User: A tryptophan on a helix marks this site on a DUF7768 domain-containing protein from unclassified Mesorhizobium.

The target is: MESPYAGDVNRNVAYARAAMRDCLARGDAPAASHLLYTQPGVLDDGNPVERARGIDAGLAWGRVAEATVVYTDLGISKGMGEGVNRAFAEGRPVEWRTLAGWR

The starting minibinder is: SPDEELAANGPVFLVVKPDPENLEVNINRALALAMAAEFTDDASVLDDIIPELQDIIAELEASDGSEEVEFYRERIEERLERAQEKRAELQ

Modelled complex:
Amino acid sequence: MESPYAGDVNRNVAYARAAMRDCLARGDAPAASHLLYTQPGVLDDGNPVERARGIDAGLAWGRVAEATVVYTDLGISKGMGEGVNRAFAEGRPVEWRTLAGWR
Amino acid sequence: SPDEELAANGPVFLVVKPDPENLEVNINRALALAMAAEFTDDASVLDDIIPELQDIIAELEASDGSEEVEFYRERIEERLERAQEKRAELQ
């Protein structure tokens, strides 16, 4: 059974990378929302002064981040909606972005 | 892969915005950038991140040299070295 999304996977990866680069070009330091909330071990390397900085766990990362940014050119997936819902629950502003040449 | 997981969940990021006058924010930005470097397979993303980490390290080196600042500078340098190794492997 052929999936109509096979080309979408490659396009989705290219888009995600372009979105990451857009954050970096703006001077933002981006962390993928899903990875922070599902892989808390990722933050352990920053651990030794974690209480003073509040960065060690995915929940602490949510407190340091100033915004949740969402790139919408390819639509909004279930996982993206989850990240937006978390931003609302945590009182974090949501910024909606698009990239030229992706629509 | 990490980029495929990002793509499957969509490009939603938590961001630390720049504040050039704030050393604590720059430490937090470097830690976030180091994590982004760990979770990308894209050489172009690494090429954007590596110079930024180098700039932050230089800022920390120019600072008051507190024990806390030096601790984080060393951790960020270790992460920079790993990012540079990954970048070289992605040729």

How do they fit together?

Advisor: That tryptophan, target W61, meets the binder's second helix and its strand, which pairs with the target's backbone. All structures and binding outcomes here are computed predictions, not measurements.

User: Binder K17 touches target E66 and forms a salt bridge with E95, near R97. Would K to I at position 17 hurt binding?

Advisor: Yes, it's predicted to hurt. No reliable pose emerges, though losing the charge pair is a plausible cause. The starting design remains the template, meaning the best so far.

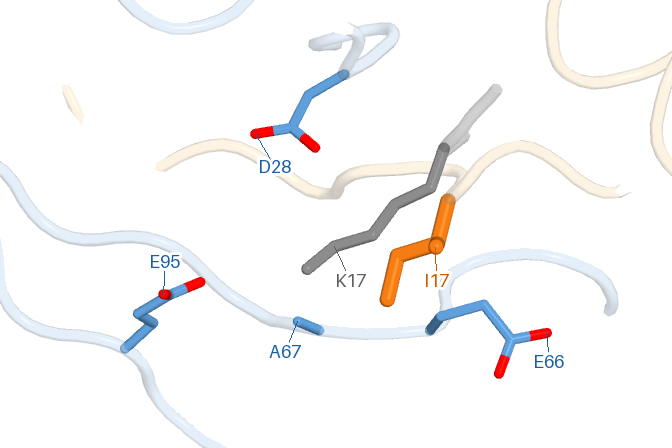
K to I at position 17, with the old side chain gray, the new one orange, and target D28, E66 and E95 blue. Only one of the repeated predictions is pictured each time, with dashes for its possible hydrogen bonds; the discussion ignores those that don't recur across predictions.

User: Binder T40, in a loop, has no stable contact. Is binding preserved, improved or reduced following T to L at position 40?

Advisor: Greatly improved, in the prediction. Leucine lies against target R17, M20 and R21, and the pose shifts. It probably covers the methionine and the arginines' nonpolar stems. This variant becomes the template.

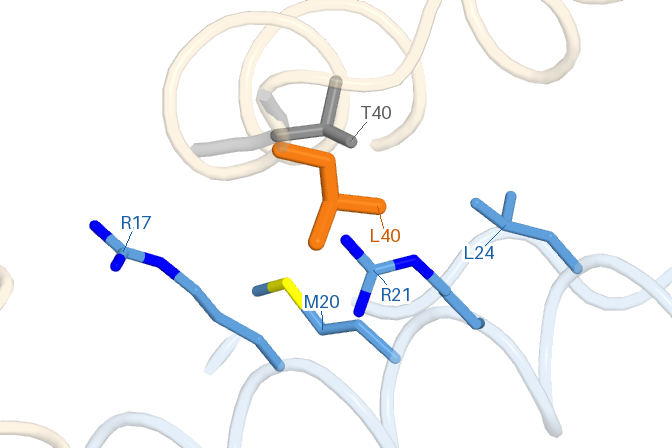
T to L at position 40 near target R17, M20 and R21, with the old binder overlaid on the new pose.

User: In the strand, binder V12 touches target V70 and M80, while binder V15 touches target D28, A67 and V69. Would V to Y at position 12 with V to K at position 15 be a step backward?

Advisor: Yes, predicted binding worsens sharply. Lysine gains salt bridges with target D28, E66 and E95, but tyrosine trades valine's partners for H34 and G83. The ring may be too large, though either substitution could be responsible.

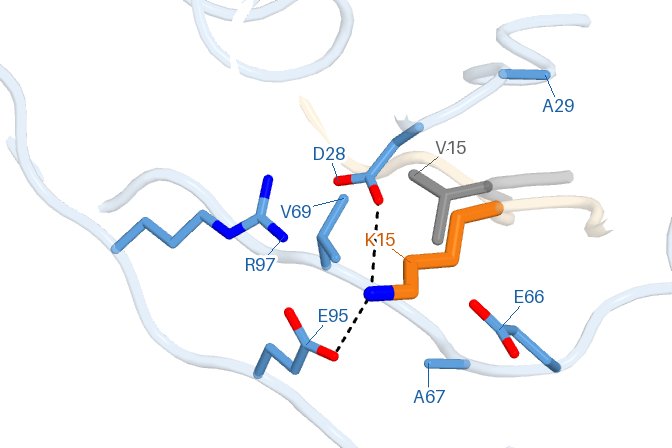
V to K at position 15 near target D28, E66 and E95.

User: Binder F13 sits among target A19, M20, C23, P30, A31, V69 and Y71. Is binding lower or higher after F to L at position 13?

Advisor: Lower, as modelled. Leucine keeps the backbone hydrogen bond to target V69 but no longer reaches C23 or Y71, so it probably underfills this hydrophobic pocket.

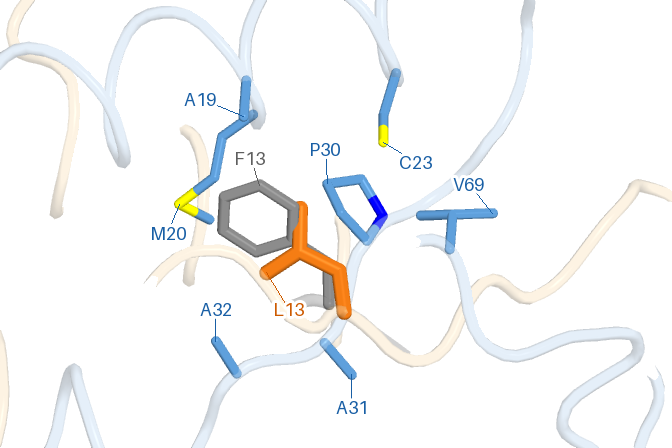
F to L at position 13 near target A19, M20, C23 and P30.

User: Binder N28, on the second helix, touches target A60, W61 and V64 and hydrogen-bonds to W61. Is N to A at position 28 an improvement or a regression?

Advisor: A predicted improvement. Alanine gives up the hydrogen bonds but still touches target W61 and V64. A small, helix-favoring residue may suit this nonpolar patch better than an amide. This is the new template.

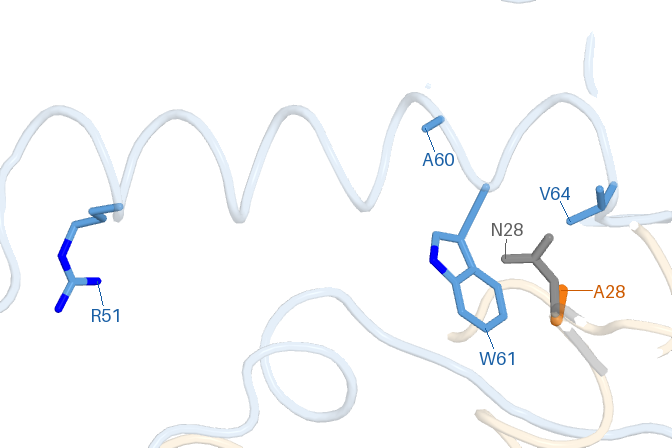
N to A at position 28 near target A60, W61 and V64.

User: Binder G10 grazes target M80, and binder L40 covers target R17, M20 and R21. Would G to V at position 10 with L to Y at position 40 hurt?

Advisor: Yes, it's predicted to hurt badly. Valine meets target A16, and tyrosine hydrogen-bonds to the backbone of R17 and R21. Either loop may lack room for the added bulk.

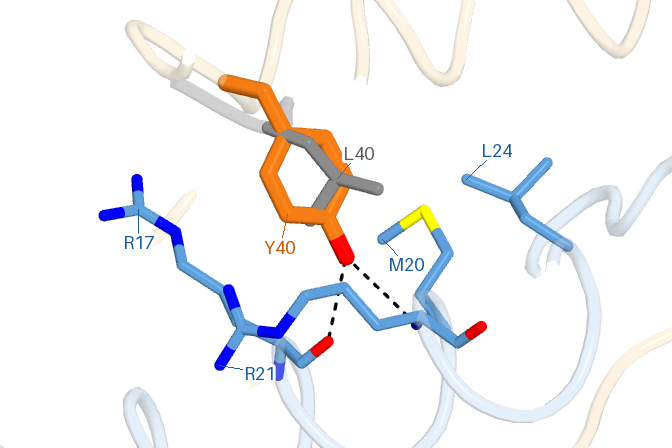
L to Y at position 40 near target R17, M20 and R21.

User: Binder N9 rests on target H34, and binder F13 fills its pocket. What happens to binding following N to F at position 9 with F to Q at position 13?

Advisor: It's predicted to fall steeply. The new phenylalanine only brushes the target, while glutamine's packing is limited to target C23 and P30. A polar group in that pocket is probably costly, though position 9 may contribute.

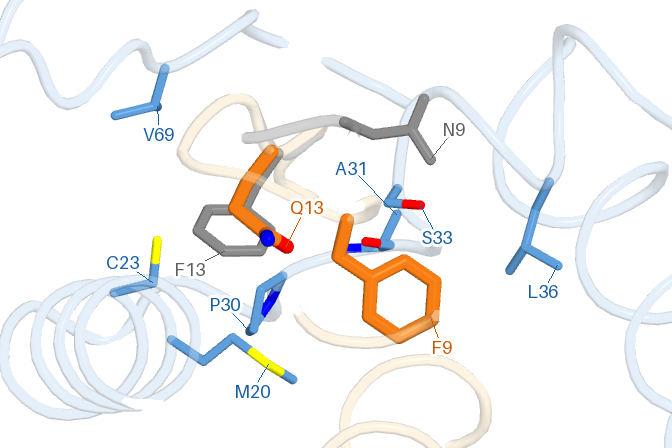
F to Q at position 13 and N to F at position 9, with target C23, P30 and S33.

User: Just before the strand, binder P11 touches target Y15, A16, A19, Y71 and M80. Would P to I at position 11 be a step backward?

Advisor: Yes, modelled binding worsens. Isoleucine retains only target A16 and Y71. Proline's compact ring likely fits better and steadies the loop.

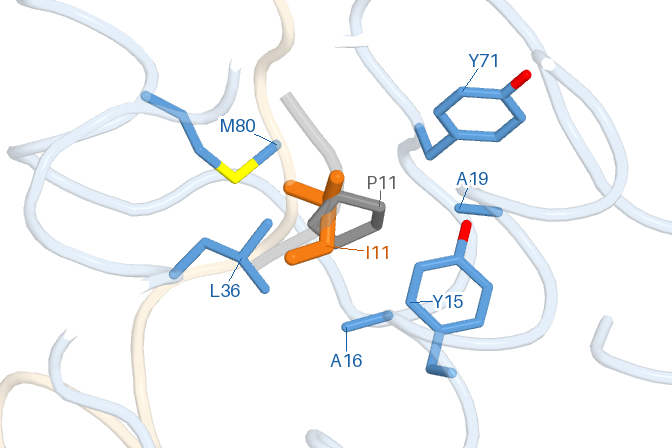
P to I at position 11 near target Y15, A16 and Y71.

User: Binder L6, on the first helix, touches target A16. Is binding lower or higher after L to D at position 6?

Advisor: Neither; it's predicted to be essentially the same. Aspartate meets target L35 instead, and binder D3 loses its salt bridge. The contacts don't explain this tolerance. The template keeps leucine.

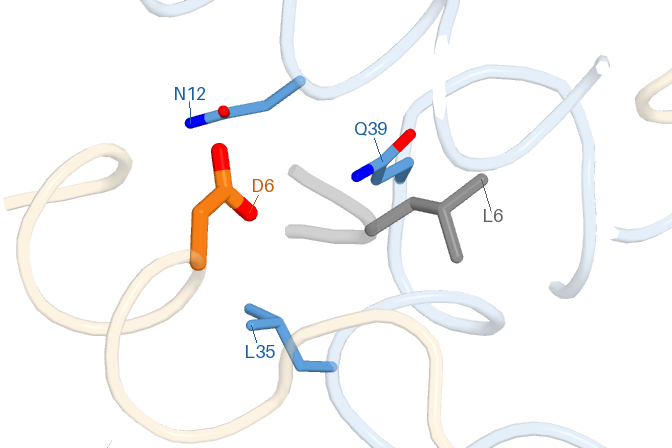
L to D at position 6 near target N12, L35 and Q39, with the old binder overlaid on the new pose.

User: Binder F39, on the second helix, touches target M20 and L35. Is F to V at position 39 an improvement or a regression?

Advisor: Neither; it should perform on par, so the template stands. Valine keeps the backbone hydrogen bond to target R17 and the contact with M20, suggesting the ring is dispensable.

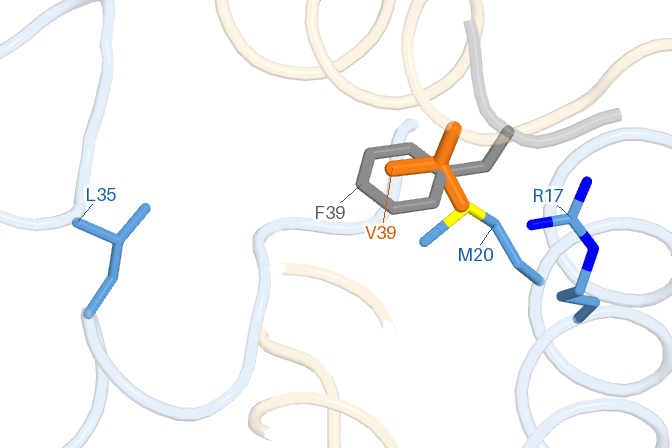
F to V at position 39 near target R17, M20 and L35.

User: On the same helix, binder L31 leans on target W61. Would L to F at position 31 hurt?

Advisor: No, no real effect is expected. Phenylalanine finds no lasting partner, so this contact seems peripheral. Leucine stays.

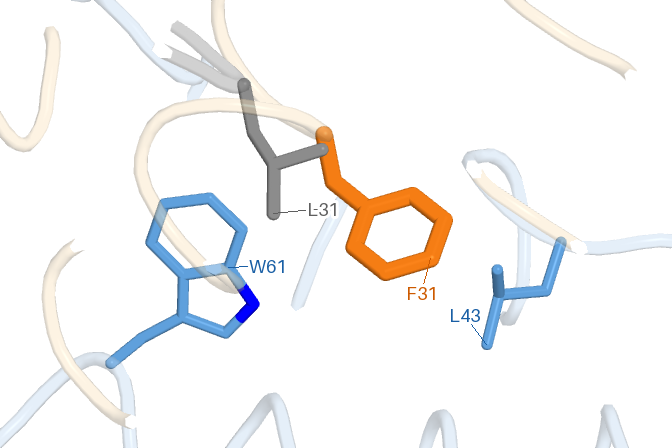
L to F at position 31 near target L43 and W61.

User: Binder A8 skims target S77, and binder F13 occupies the hydrophobic pocket. Is binding preserved, improved or reduced following A to G at position 8 with F to W at position 13?

Advisor: Reduced, the prediction says. Tryptophan keeps all of phenylalanine's partners and adds target A32, but binder P11 loses target M80. The larger ring may strain the fit, or glycine may loosen the first helix.

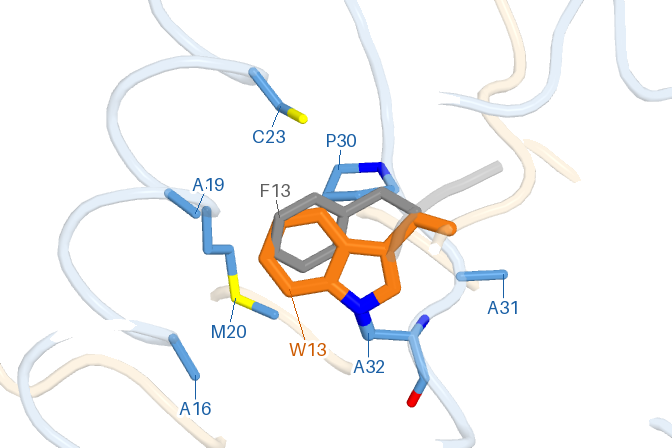
F to W at position 13 near target M20, C23 and A32.

User: Binder K17 now pairs with target D28 and contacts R26 and E66, while binder L31 touches target W61. Would K to R at position 17 with L to F at position 31 be a step backward?

Advisor: No, more like standing still in predicted binding. Arginine forms salt bridges with target D28, E66 and E95, and phenylalanine touches W61. Repulsion from target R97 may offset the extra bridges. Neither substitution is kept.

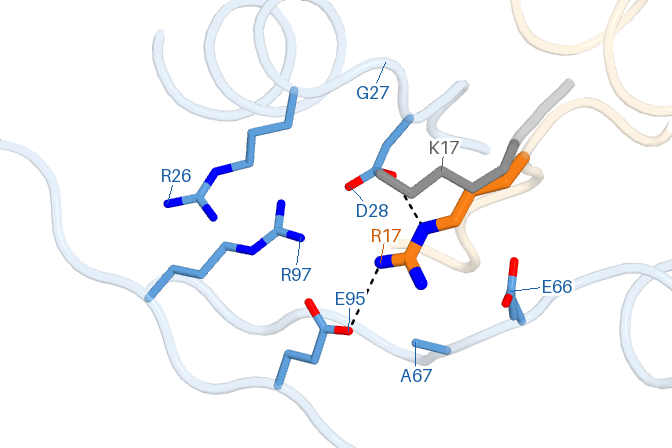
K to R at position 17 near target D28, E66, E95 and R97.

User: Binder V15 lies against target D28, A67 and V69. Is binding lower or higher after V to N at position 15?

Advisor: Essentially the same, as computed, so valine stays. Asparagine hydrogen-bonds to target D28 and preserves the backbone pairing with E66 and A67, which may let a similarly sized polar residue serve.

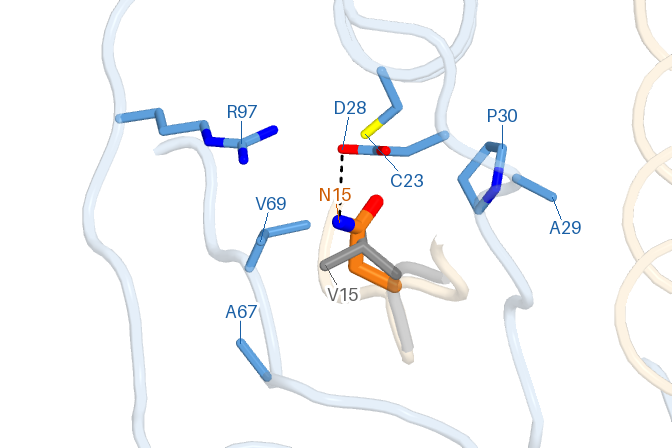
V to N at position 15 near target D28, A67 and V69.

User: Binder D3 touches target V13 and forms a salt bridge with R17; binder S63, in a loop, has no regular partner. Is D to L at position 3 with S to G at position 63 an improvement or a regression?

Advisor: A predicted improvement, and both join the template. Leucine rests on target V13 and R17, and neighbors on its helix gain target V9, M20 and A32. Glycine makes no stable contact. Closer helix packing is a plausible reason, but neither substitution is tested alone.

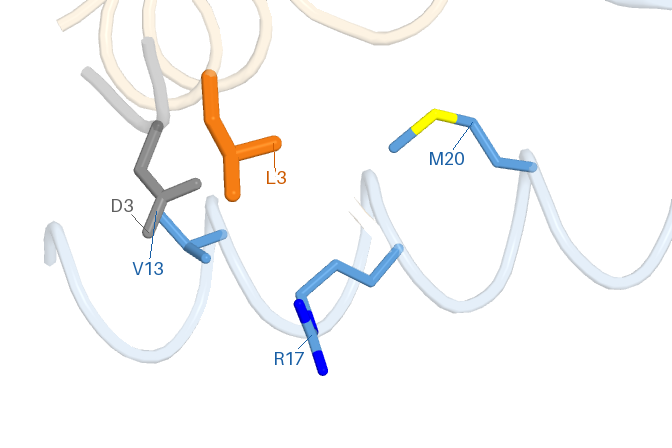
D to L at position 3 near target V13, R17 and M20.

User: Binder G10 lightly brushes target Y5 and M80; binder Y72, on the fourth helix, touches target I55 and L59. Would G to E at position 10 with Y to L at position 72 hurt?

Advisor: Yes, a large loss is predicted. Glutamate finds no firm partner, leucine meets target A52 instead, and the first helix sheds contacts. The loop may need glycine, or the lost aromatic packing may matter.

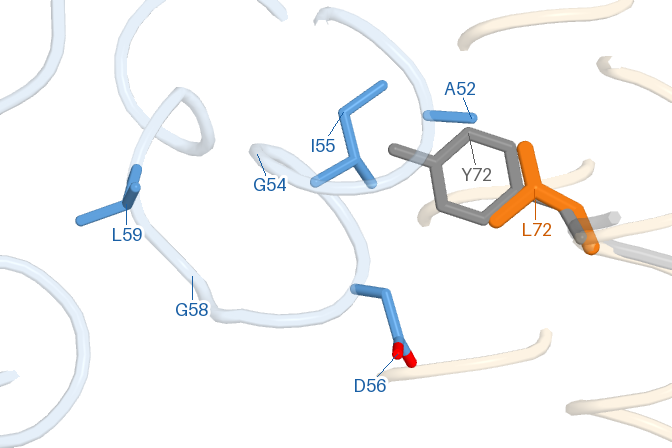
Y to L at position 72 near target A52, I55 and L59.

User: Binder V25, on the second helix, touches target V64. Is binding preserved, improved or reduced following V to S at position 25?

Advisor: Preserved, in the model. Serine still reaches target V64, suggesting this spot is undemanding. The template is unchanged.

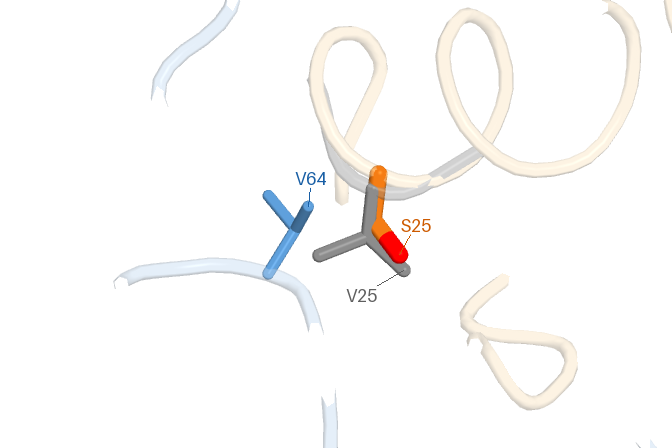
V to S at position 25 near target V64.

User: Binder P11 now touches target Y5, Y15, A16, A19 and Y71. Would P to I at position 11 be a step backward on this template?

Advisor: Yes, predicted binding worsens again. Isoleucine misses target Y5 and A19, and binder V12 loses its backbone hydrogen bond to target S33. Proline probably helps align the strand.

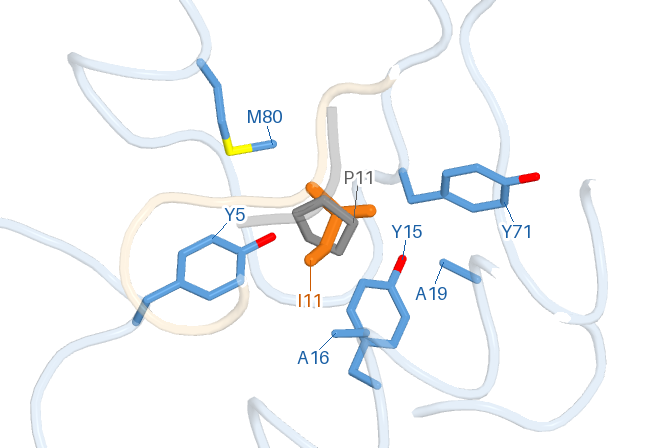
P to I at position 11 near target Y5, Y15, A19 and Y71.

User: Which variant ranks best overall?

Advisor: The one combining T to L at position 40, N to A at position 28, D to L at position 3 and S to G at position 63. It is predicted to bind far better than the start, with a confidently modelled interface.

Its sequence is: SPLEELAANGPVFLVVKPDPENLEVNIARALALAMAAEFLDDASVLDDIIPELQDIIAELEAGDGSEEVEFYRERIEERLERAQEKRAELQ

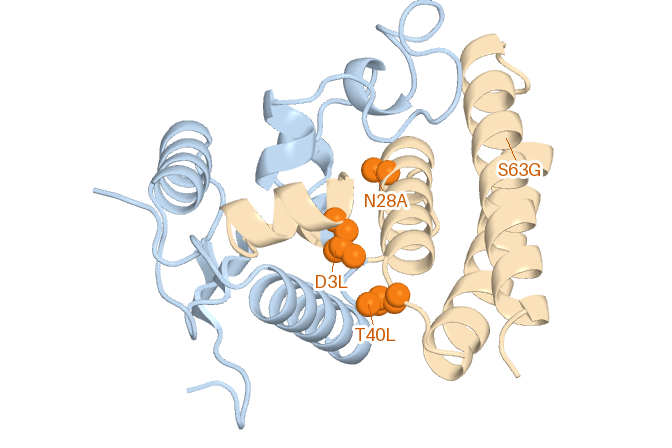
The final complex, with the target pale blue, the binder pale orange, and side chains that differ from the start as orange spheres.

User: What does this target want from a binder?

Advisor: The predictions favor a strand paired with the target's backbone, with proline leading into it at position 11 and phenylalanine at 13 filling the pocket around target M20, C23 and Y71. They also favor leucine at 40 against target R17, M20 and R21, a small alanine at 28 beside target W61, and a positive charge at 17 facing target D28 and E66. Leucine at 3 and glycine at 63 are supported only as a pair.

Binder positions 6, 15, 25, 31 and 39 each tolerate at least one replacement. The predictions argue against isoleucine at 11 or 17 and leucine at 13. Paired substitutions suggest, less firmly, keeping glycine at 10, valine at 12 and tyrosine at 72, and avoiding a polar residue at 13. Throughout, a well-fitted nonpolar side chain appears to help modelled binding more than extra salt bridges or hydrogen bonds.